# Designing a nanobody against a Kocuria DUF35 protein

The target is a DUF35 domain-containing protein from Kocuria.

Target sequence: MVIEVELREWEQQCCGEPFRIGSTVTWKLVARDPGEDSGRPVPGYWAEHHDQTPEHVPHLPVTGVVRSAQALHYAFDEGANPGEMIIRPGSEVAVELDAVPGAGTQLPGCTREHEVLAYRVQLEVADDAVLPVYVPDE

Starting nanobody, numbered sequentially: ELQLVESGGGLVQAGGSLTVSCAASGFTDTDYIQGWSRQAPGKERELVAYIPPNGSTGYEDTVKGRFTISRDNAKNTLYLQMNSLKPEDTAMYYCARFDAEDLAIRYWGQGTQVTVSG

Predicted starting complex, target first:
Amino acid sequence: MVIEVELREWEQQCCGEPFRIGSTVTWKLVARDPGEDSGRPVPGYWAEHHDQTPEHVPHLPVTGVVRSAQALHYAFDEGANPGEMIIRPGSEVAVELDAVPGAGTQLPGCTREHEVLAYRVQLEVADDAVLPVYVPDE
Amino acid sequence: ELQLVESGGGLVQAGGSLTVSCAASGFTDTDYIQGWSRQAPGKERELVAYIPPNGSTGYEDTVKGRFTISRDNAKNTLYLQMNSLKPEDTAMYYCARFDAEDLAIRYWGQGTQVTVSG
Repeated sequence: MVIEVELREWEQQCCGEPFRIGSTVTWKLVARDPGEDSGRPVPGYWAEHHDQTPEHVPHLPVTGVVRSAQALHYAFDEGANPGEMIIRPGSEVAVELDAVPGAGTQLPGCTREHEVLAYRVQLEVADDAVLPVYVPDE
Repeated sequence: ELQLVESGGGLVQAGGSLTVSCAASGFTDTDYIQGWSRQAPGKERELVAYIPPNGSTGYEDTVKGRFTISRDNAKNTLYLQMNSLKPEDTAMYYCARFDAEDLAIRYWGQGTQVTVSG
């Protein structure tokens, strides 16, 4: 089966290994309700690399094969508070990638035009793979 | 109101040291990645160092071993100790804060200039 995983760009920059279409990866996944974060769509699964998930929230390693990867670019507008920048609704540009770089020397700058926030990955997992269950975190 | 204010920039000789600070106000201590970015003239802004909520620090390769990020949560202040400074470290330095999970909102300050003369 194929699941959609969002890999946060800062986690990839921090600690991620490079991968490409066809790579086998093992990522610690957290399940979330799909929805929107401040006007952008979010997938039902996130990869995490830093053990920041509370112990009571299910999170577990999942192995799969990368079938597609997109860099998610966004524009930002000034928010209500000084220095606050908020994603411009509808500004997502998904750019297909053959490979995602590992821990790098540069994050996308905080410009109003283009910033990569995350990678959207289609991950093929075994049909009997154990996936984390969603638990509301309130 | 939410604010990030950098200070401590200045002119320093190559090989010298400098500490920049970032005072935060209006933020609750939650799931924020805190970090320093820099922008040299004609270049894109680049991440220099960061602290995720769990305290694991990360550094851009060209500053590893020379720069140290730290925070004082009681004072809501972020620091960047810069040692063995080089002319290529010359840039406007910005502190930044963004939610570890909700990537759609970011905060940054106005910046503090660091100039390294050879």

Every structure and outcome here is a computed prediction, with no binding measurements behind it.

## Trial 1

The binder's Ile33 rests on target Trp10, and its Tyr50 hydrogen-bonds to target Cys14. Its Arg106 lies against the target's Phe76, pairs backbones with Met85 and forms a salt bridge with Glu115. What do the mutations I33L, Y50N and R106T do?

Result: The variant comes out far behind the starting design, our reference, in the prediction. No reliable pose emerges. Losing the salt bridge may contribute.

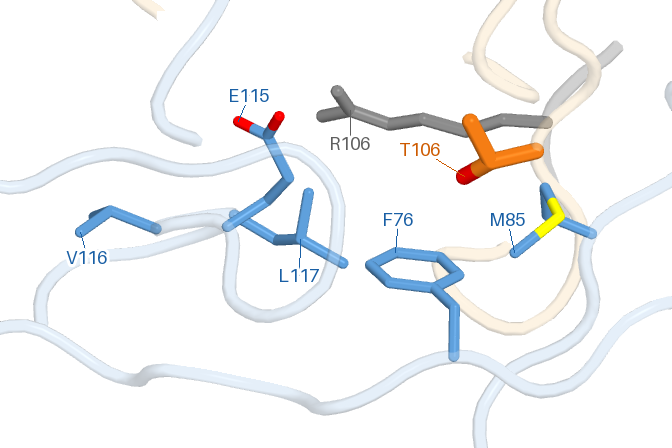
R106T (old side chain gray, new orange) beside target Phe76, Met85 and Glu115 (blue). Each close-up shows one of several predicted models, with close polar atoms joined by dashes; the description keeps to bonds found in a majority of the models.

## Trial 2

In the binder's CDR3 loop, Leu103 touches target Arg8 and Leu117, while Tyr107 hydrogen-bonds to target Glu84. How do L103I and Y107N fare?

Result: They are expected to hurt greatly, and the binder's placement becomes uncertain. Isoleucine branches nearer the backbone and may fit poorly, while asparagine may fall short of the glutamate.

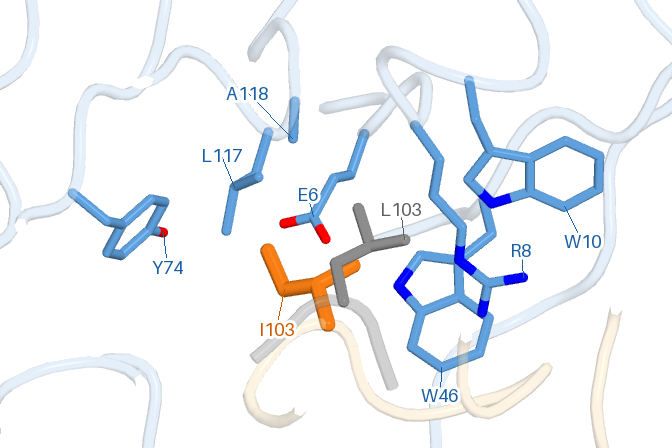
L103I among target Arg8, Trp10 and Leu117.

## Trial 3

Binder Ala104 touches target Ser38 and pairs backbones with target Ile87, and binder Ile105 leans on target Glu84. What follows from A104L and I105P?

Result: The calculation strongly disfavors the pair and finds no convincing pose. Proline could distort the backbone pairing, or leucine could crowd it.

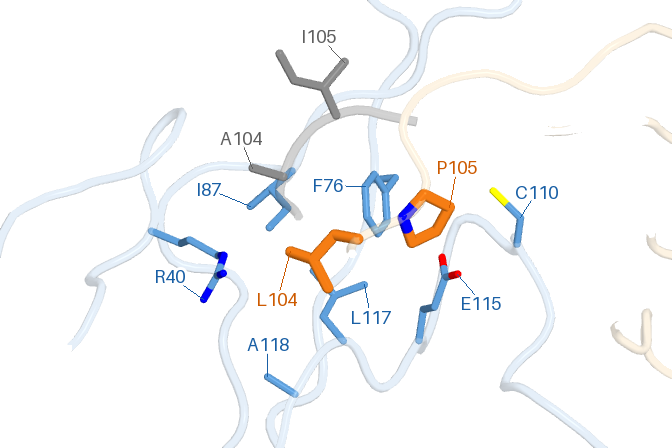
A104L and I105P, overlaid on the reference pose, with target Phe76, Ile87 and Leu117.

## Trial 4

Binder Leu103 meets target Arg8 and Leu117, and binder Arg106 complements the charge of target Glu115. What about L103Q with R106V?

Result: Binding is predicted to be much weaker, with no dependable geometry. Glutamine makes a packing contact polar and valine cannot form a salt bridge, so either could be responsible.

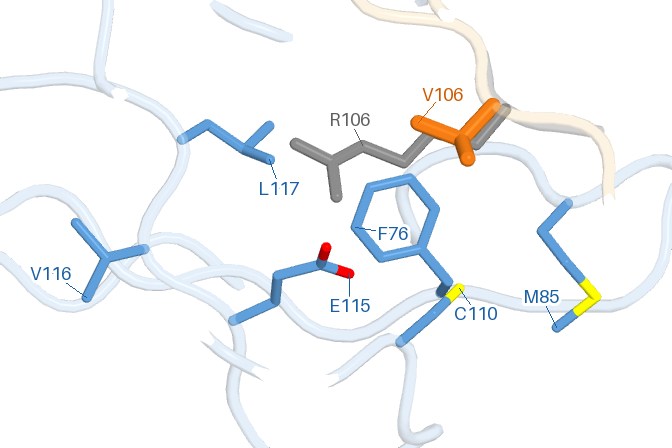
R106V, overlaid on the reference pose, near target Phe76 and Glu115.

## Trial 5

Binder Ala100 hydrogen-bonds through its backbone to target Arg8 and Trp10, and binder Ala104 adjoins target Ile87. What happens when A100M and A104V enlarge both?

Result: This is predicted to destabilize the complex. The pose is unresolved, but added bulk might obstruct the backbone hydrogen bonds.

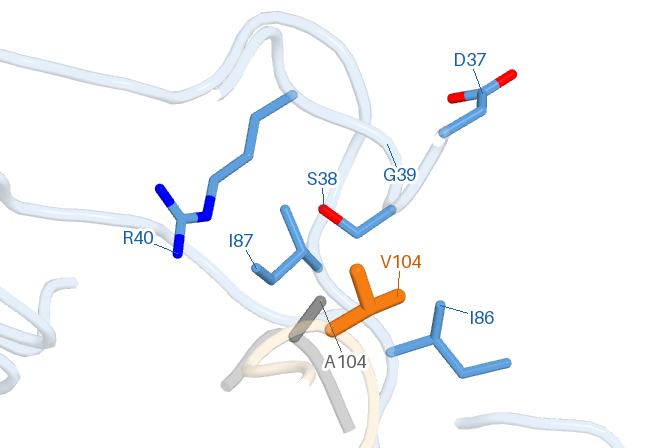
A104V near target Ser38, Ile86 and Ile87.

## Trial 6

The same alanines lie against target Trp10 and Ile87. How do A100W and A104I compare with the reference?

Result: They fall far behind in the prediction, without a trustworthy pose. Crowding is again plausible, though neither position is tested alone.

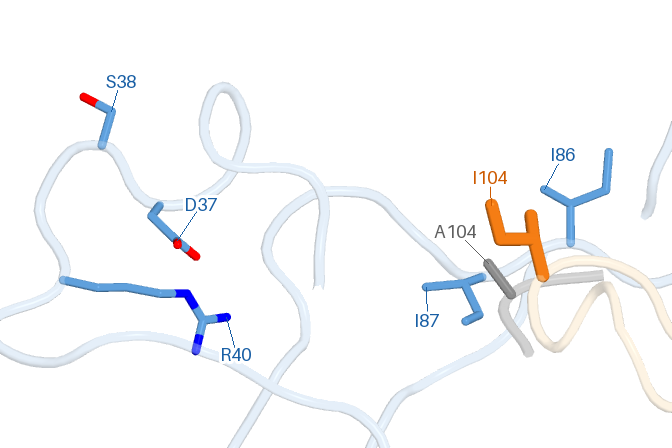
A104I near target Asp37, Ser38 and Ile87.

## Trial 7

The binder's Ile33, Pro52 and Phe98, one from each CDR loop, surround target Trp10. What is the effect of I33V, P52V and F98Y?

Result: This design is predicted to bind much more tightly and becomes the reference. All three keep the tryptophan contact, Val52 also reaches target Cys14, and binder Leu2 gains a backbone hydrogen bond to target Asn81. Together they may fit the target's helix better.

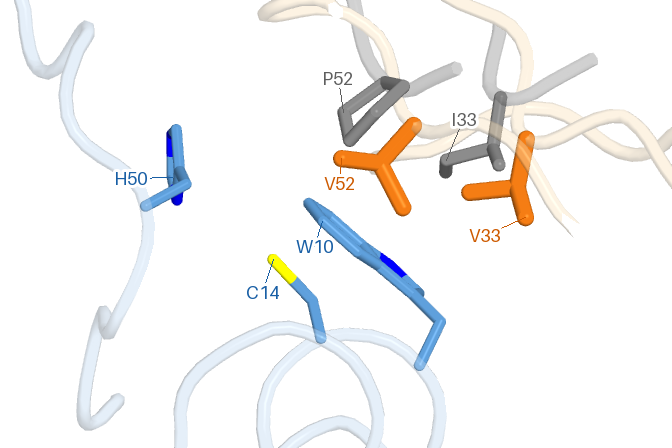
P52V and I33V with target Trp10, Cys14 and His50.

## Trial 8

Binder Val33 now sits on target Trp10, while Ser56 in CDR2 only grazes target Cys14. Where do V33E and S56I lead?

Result: The pair is expected to hurt badly, and no clear pose is found. Burying a carboxylate against the tryptophan is a likely cost.

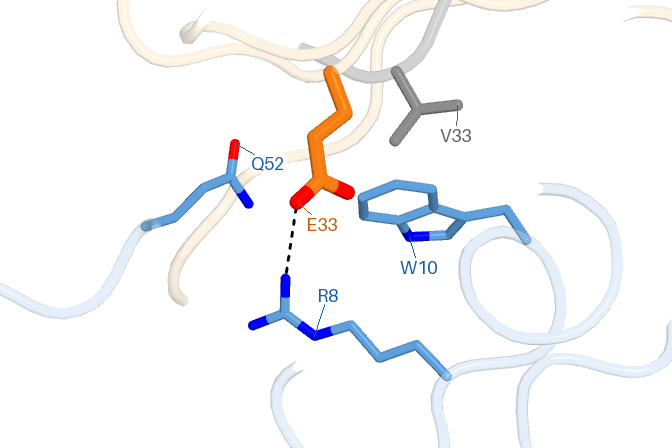
V33E with target Arg8, Trp10 and Gln52.

## Trial 9

Binder Asn54 brushes target His50 and Asp51, while the binder's Ala104 and Arg106 pair with target Ile87 and Met85. What do N54Y, A104D and R106H bring?

Result: They are heavily disfavored by the calculation, which cannot place the binder reliably. Histidine, shorter and mostly neutral, probably cannot replace arginine opposite target Glu115.

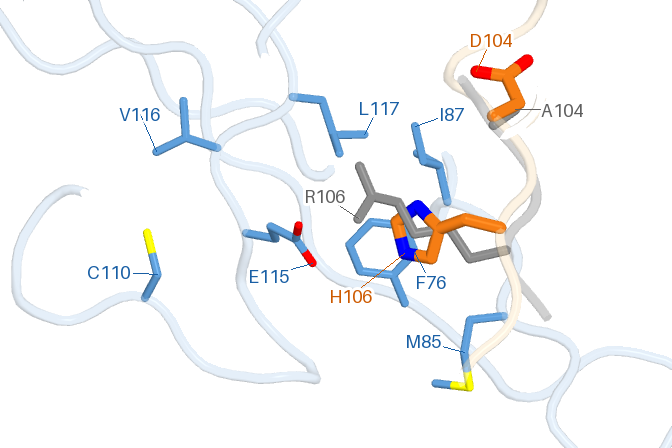
R106H and A104D with target Phe76, Ile87 and Glu115.

## Trial 10

Binder Val52 contacts target Trp10 and Cys14, binder Glu101 touches target Arg8, and binder Arg106 holds its salt bridge. What if we make V52I, E101D and R106G?

Result: Much weaker binding is predicted, and the pose is uncertain. Glycine is the likeliest cause, since it removes the side chain and loosens the backbone, but the other mutations may matter too.

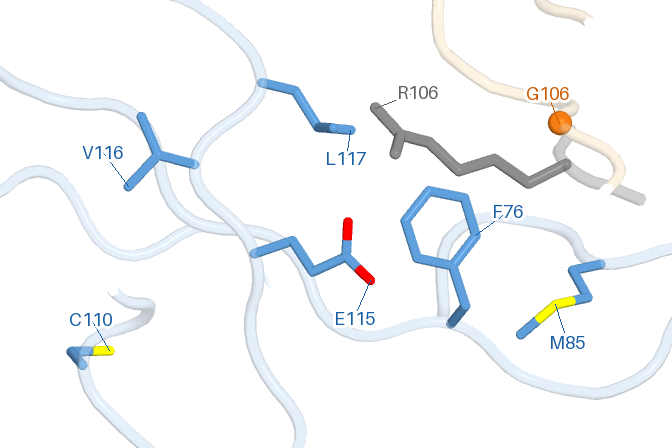
R106G near target Phe76, Met85 and Glu115.

## Trial 11

The binder's Val33 and Pro53 touch target Trp10, and its Leu103 touches target Arg8 and Leu117. How do V33I, P53L and L103M perform?

Result: They are predicted to destabilize the complex considerably. Ile33 keeps its contact, Met103 adds target Ala118, and Leu53 meets target Gln52 instead of the tryptophan. Removing proline may reshape CDR2.

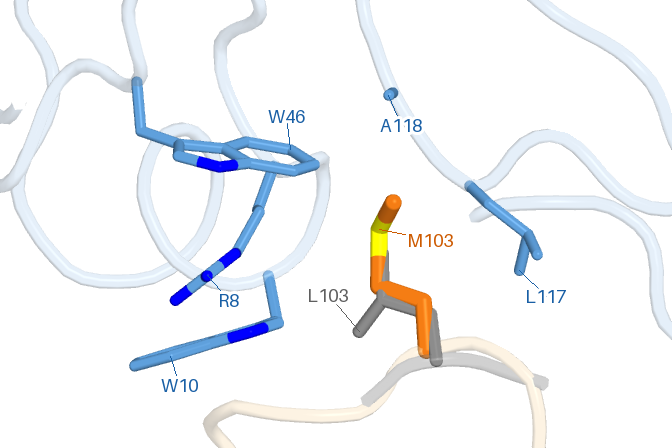
L103M among target Arg8, Leu117 and Ala118.

## Trial 12

In CDR2, Tyr50 hydrogen-bonds to the backbone of target Gln13 and Cys14, while Gly58 makes no lasting contact. What comes of Y50M with G58Y?

Result: The calculation strongly favors the pair, which is carried into the reference. Met50 packs against both target residues, and Tyr58 hydrogen-bonds to target Gln13 while touching target Cys14, Ala103 and Gly104. The binder's framework residues Glu44 and Leu47 gain hydrogen bonds to target Gly109 and Gln106, respectively. The broader interface probably explains the gain.

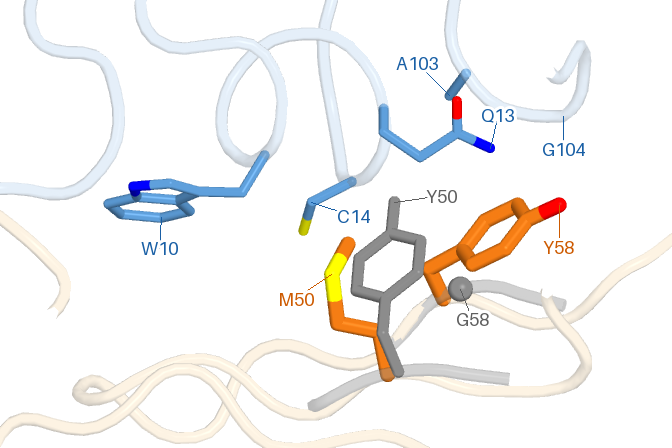
Y50M and G58Y with target Gln13, Cys14, Ala103 and Gly104.

## Trial 13

The binder's Met50 and Tyr58 share target Gln13 and Cys14, and its Ala104 pairs with target Ile87. What do M50Y, Y58Q and A104S change?

Result: This variant comes out far behind in the prediction. Ser104 keeps the pairing, but Tyr50 shifts to target Leu107, and binder Leu2 leaves target Asn81. Gln58 hydrogen-bonds to the backbone of target Cys14, apparently a poor substitute for aromatic packing.

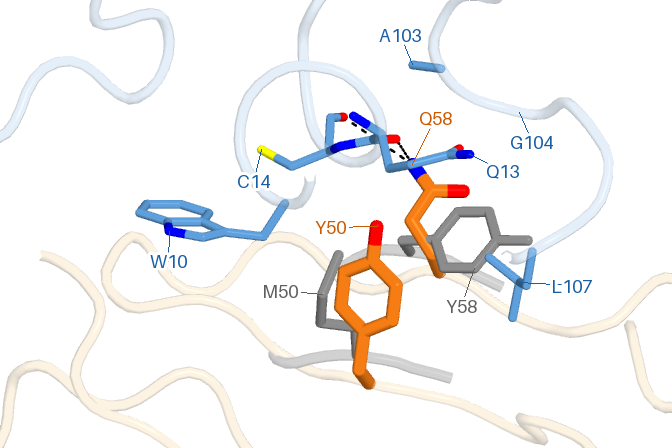
Y58Q and M50Y with target Gln13, Cys14 and Leu107.

## Trial 14

Suppose binder Tyr58 stays. How do just M50Y, beside target Gln13 and Cys14, and A104S, beside target Ile87, fare?

Result: They are expected to hurt. Tyr50 hydrogen-bonds to the backbone of target Trp10 and Cys14, yet binder Leu47 loses target Gln13 and binder Val52 loses target His50, perhaps displaced by the ring. The loss is smaller than in trial 13, which differs only by Y58Q, supporting tyrosine at 58.

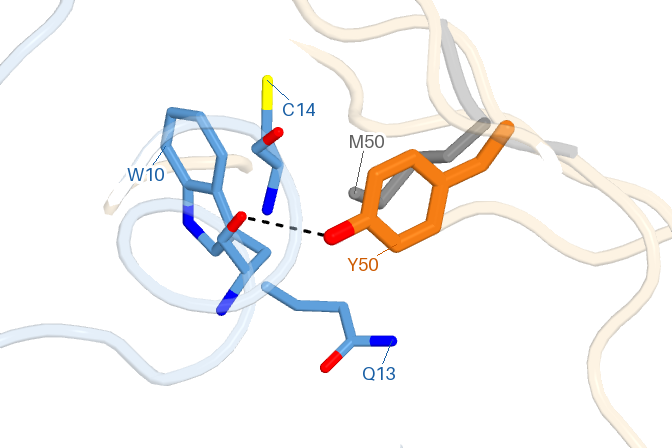
M50Y with target Trp10, Gln13 and Cys14.

## Trial 15

Binder Asn54 hydrogen-bonds to the backbone of target His50, and binder Tyr107 to target Glu84. What should we expect from N54P and Y107N?

Result: The design is predicted to bind far more weakly. Pro54 rests on target Gln52, and Asn107 scarcely reaches the glutamate. Both hydrogen bonds disappear, which plausibly contributes.

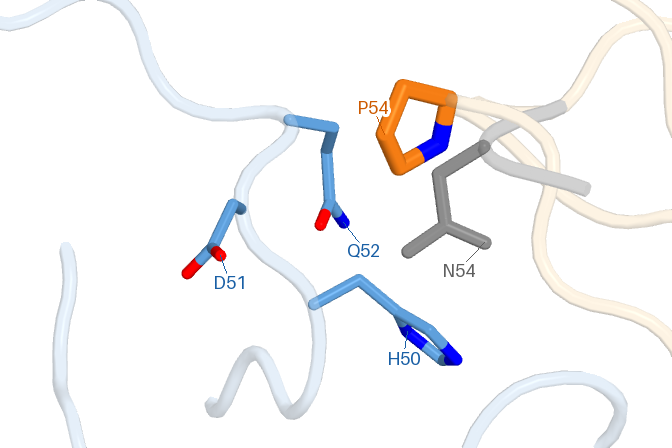
N54P near target His50, Asp51 and Gln52.

## Trial 16

Binder Ser56 skims target Cys14, Cys15 and His50. In CDR3, Ala104 pairs with target Ile87, and Ile105 touches target Glu84 and Ile86. What about S56Y, A104S and I105T?

Result: The prediction is essentially unchanged, and the reference stays. Tyr56 settles against target His50, Ser104 preserves the pairing, and Thr105 loses target Ile86. Small gains and losses may cancel.

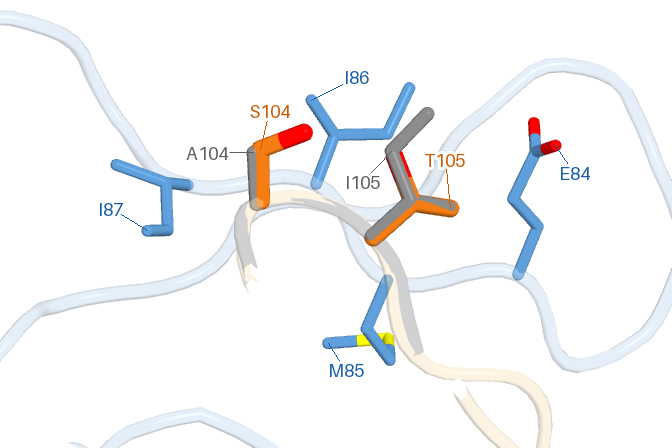
A104S and I105T along target Glu84 to Ile87.

## Trial 17

Binder Ala100 hydrogen-bonds to target Arg8 and Trp10, while the binder's Ala104 and Ile105 follow the target strand from Glu84 to Ile87. How do A100F, A104D and I105F turn out?

Result: The calculation strongly disfavors them. Asp104 and Phe105 keep the strand contacts. Phe100 touches target Trp10 and Gln52 but loses its backbone hydrogen bonds, and binder Glu101 loses its own to target Arg8. Bulk at 100 may push the loop away.

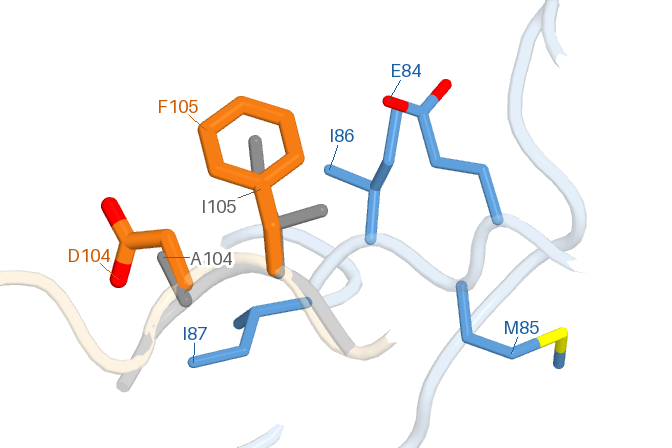
A104D and I105F along target Glu84 to Ile87.

## What the target wants from a binder

The best design, from trial 12, carries I33V, Y50M, P52V, G58Y and F98Y and is predicted to bind much more tightly than the start.

Final sequence: ELQLVESGGGLVQAGGSLTVSCAASGFTDTDYVQGWSRQAPGKERELVAMIVPNGSTYYEDTVKGRFTISRDNAKNTLYLQMNSLKPEDTAMYYCARYDAEDLAIRYWGQGTQVTVSG

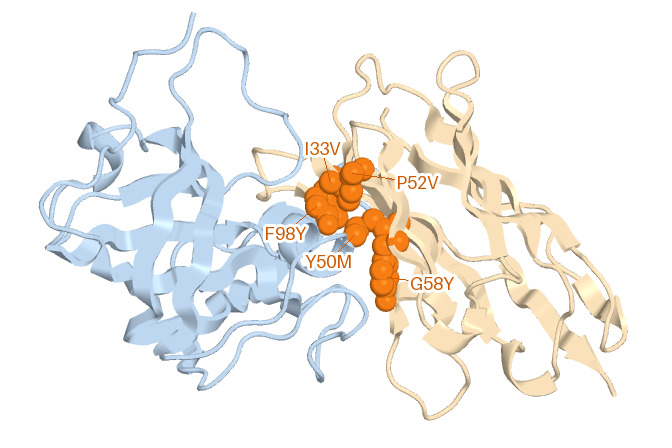
The final complex, with the target pale blue, the binder pale orange and mutated side chains as orange spheres.

The predictions favor hydrophobic and aromatic side chains around the target helix bearing Trp10, Gln13 and Cys14. The binder supplies valines at 33 and 52, methionine at 50, and tyrosines at 58 and 98. These arrive in groups, and only Tyr58 has support from an isolating comparison. Nearby, designs keeping binder Pro53 and the hydrogen-bonding Asn54 fare best.

They also favor a CDR3 that pairs backbones with target Gly83, Met85 and Ile87. It keeps a small Ala100 beside target Trp10, a hydrophobic Leu103 against target Leu117, a positive Arg106 for target Glu115, and Tyr107 reaching target Glu84. Binder position 104 appears to suit alanine and may tolerate serine.

Designs with bulk at 100 or 104, negative charge at 33 or 104, proline at 105, or replacements for Leu103, Arg106 or Tyr107 are all disfavored by the calculation, although each of these mutations is tested alongside others.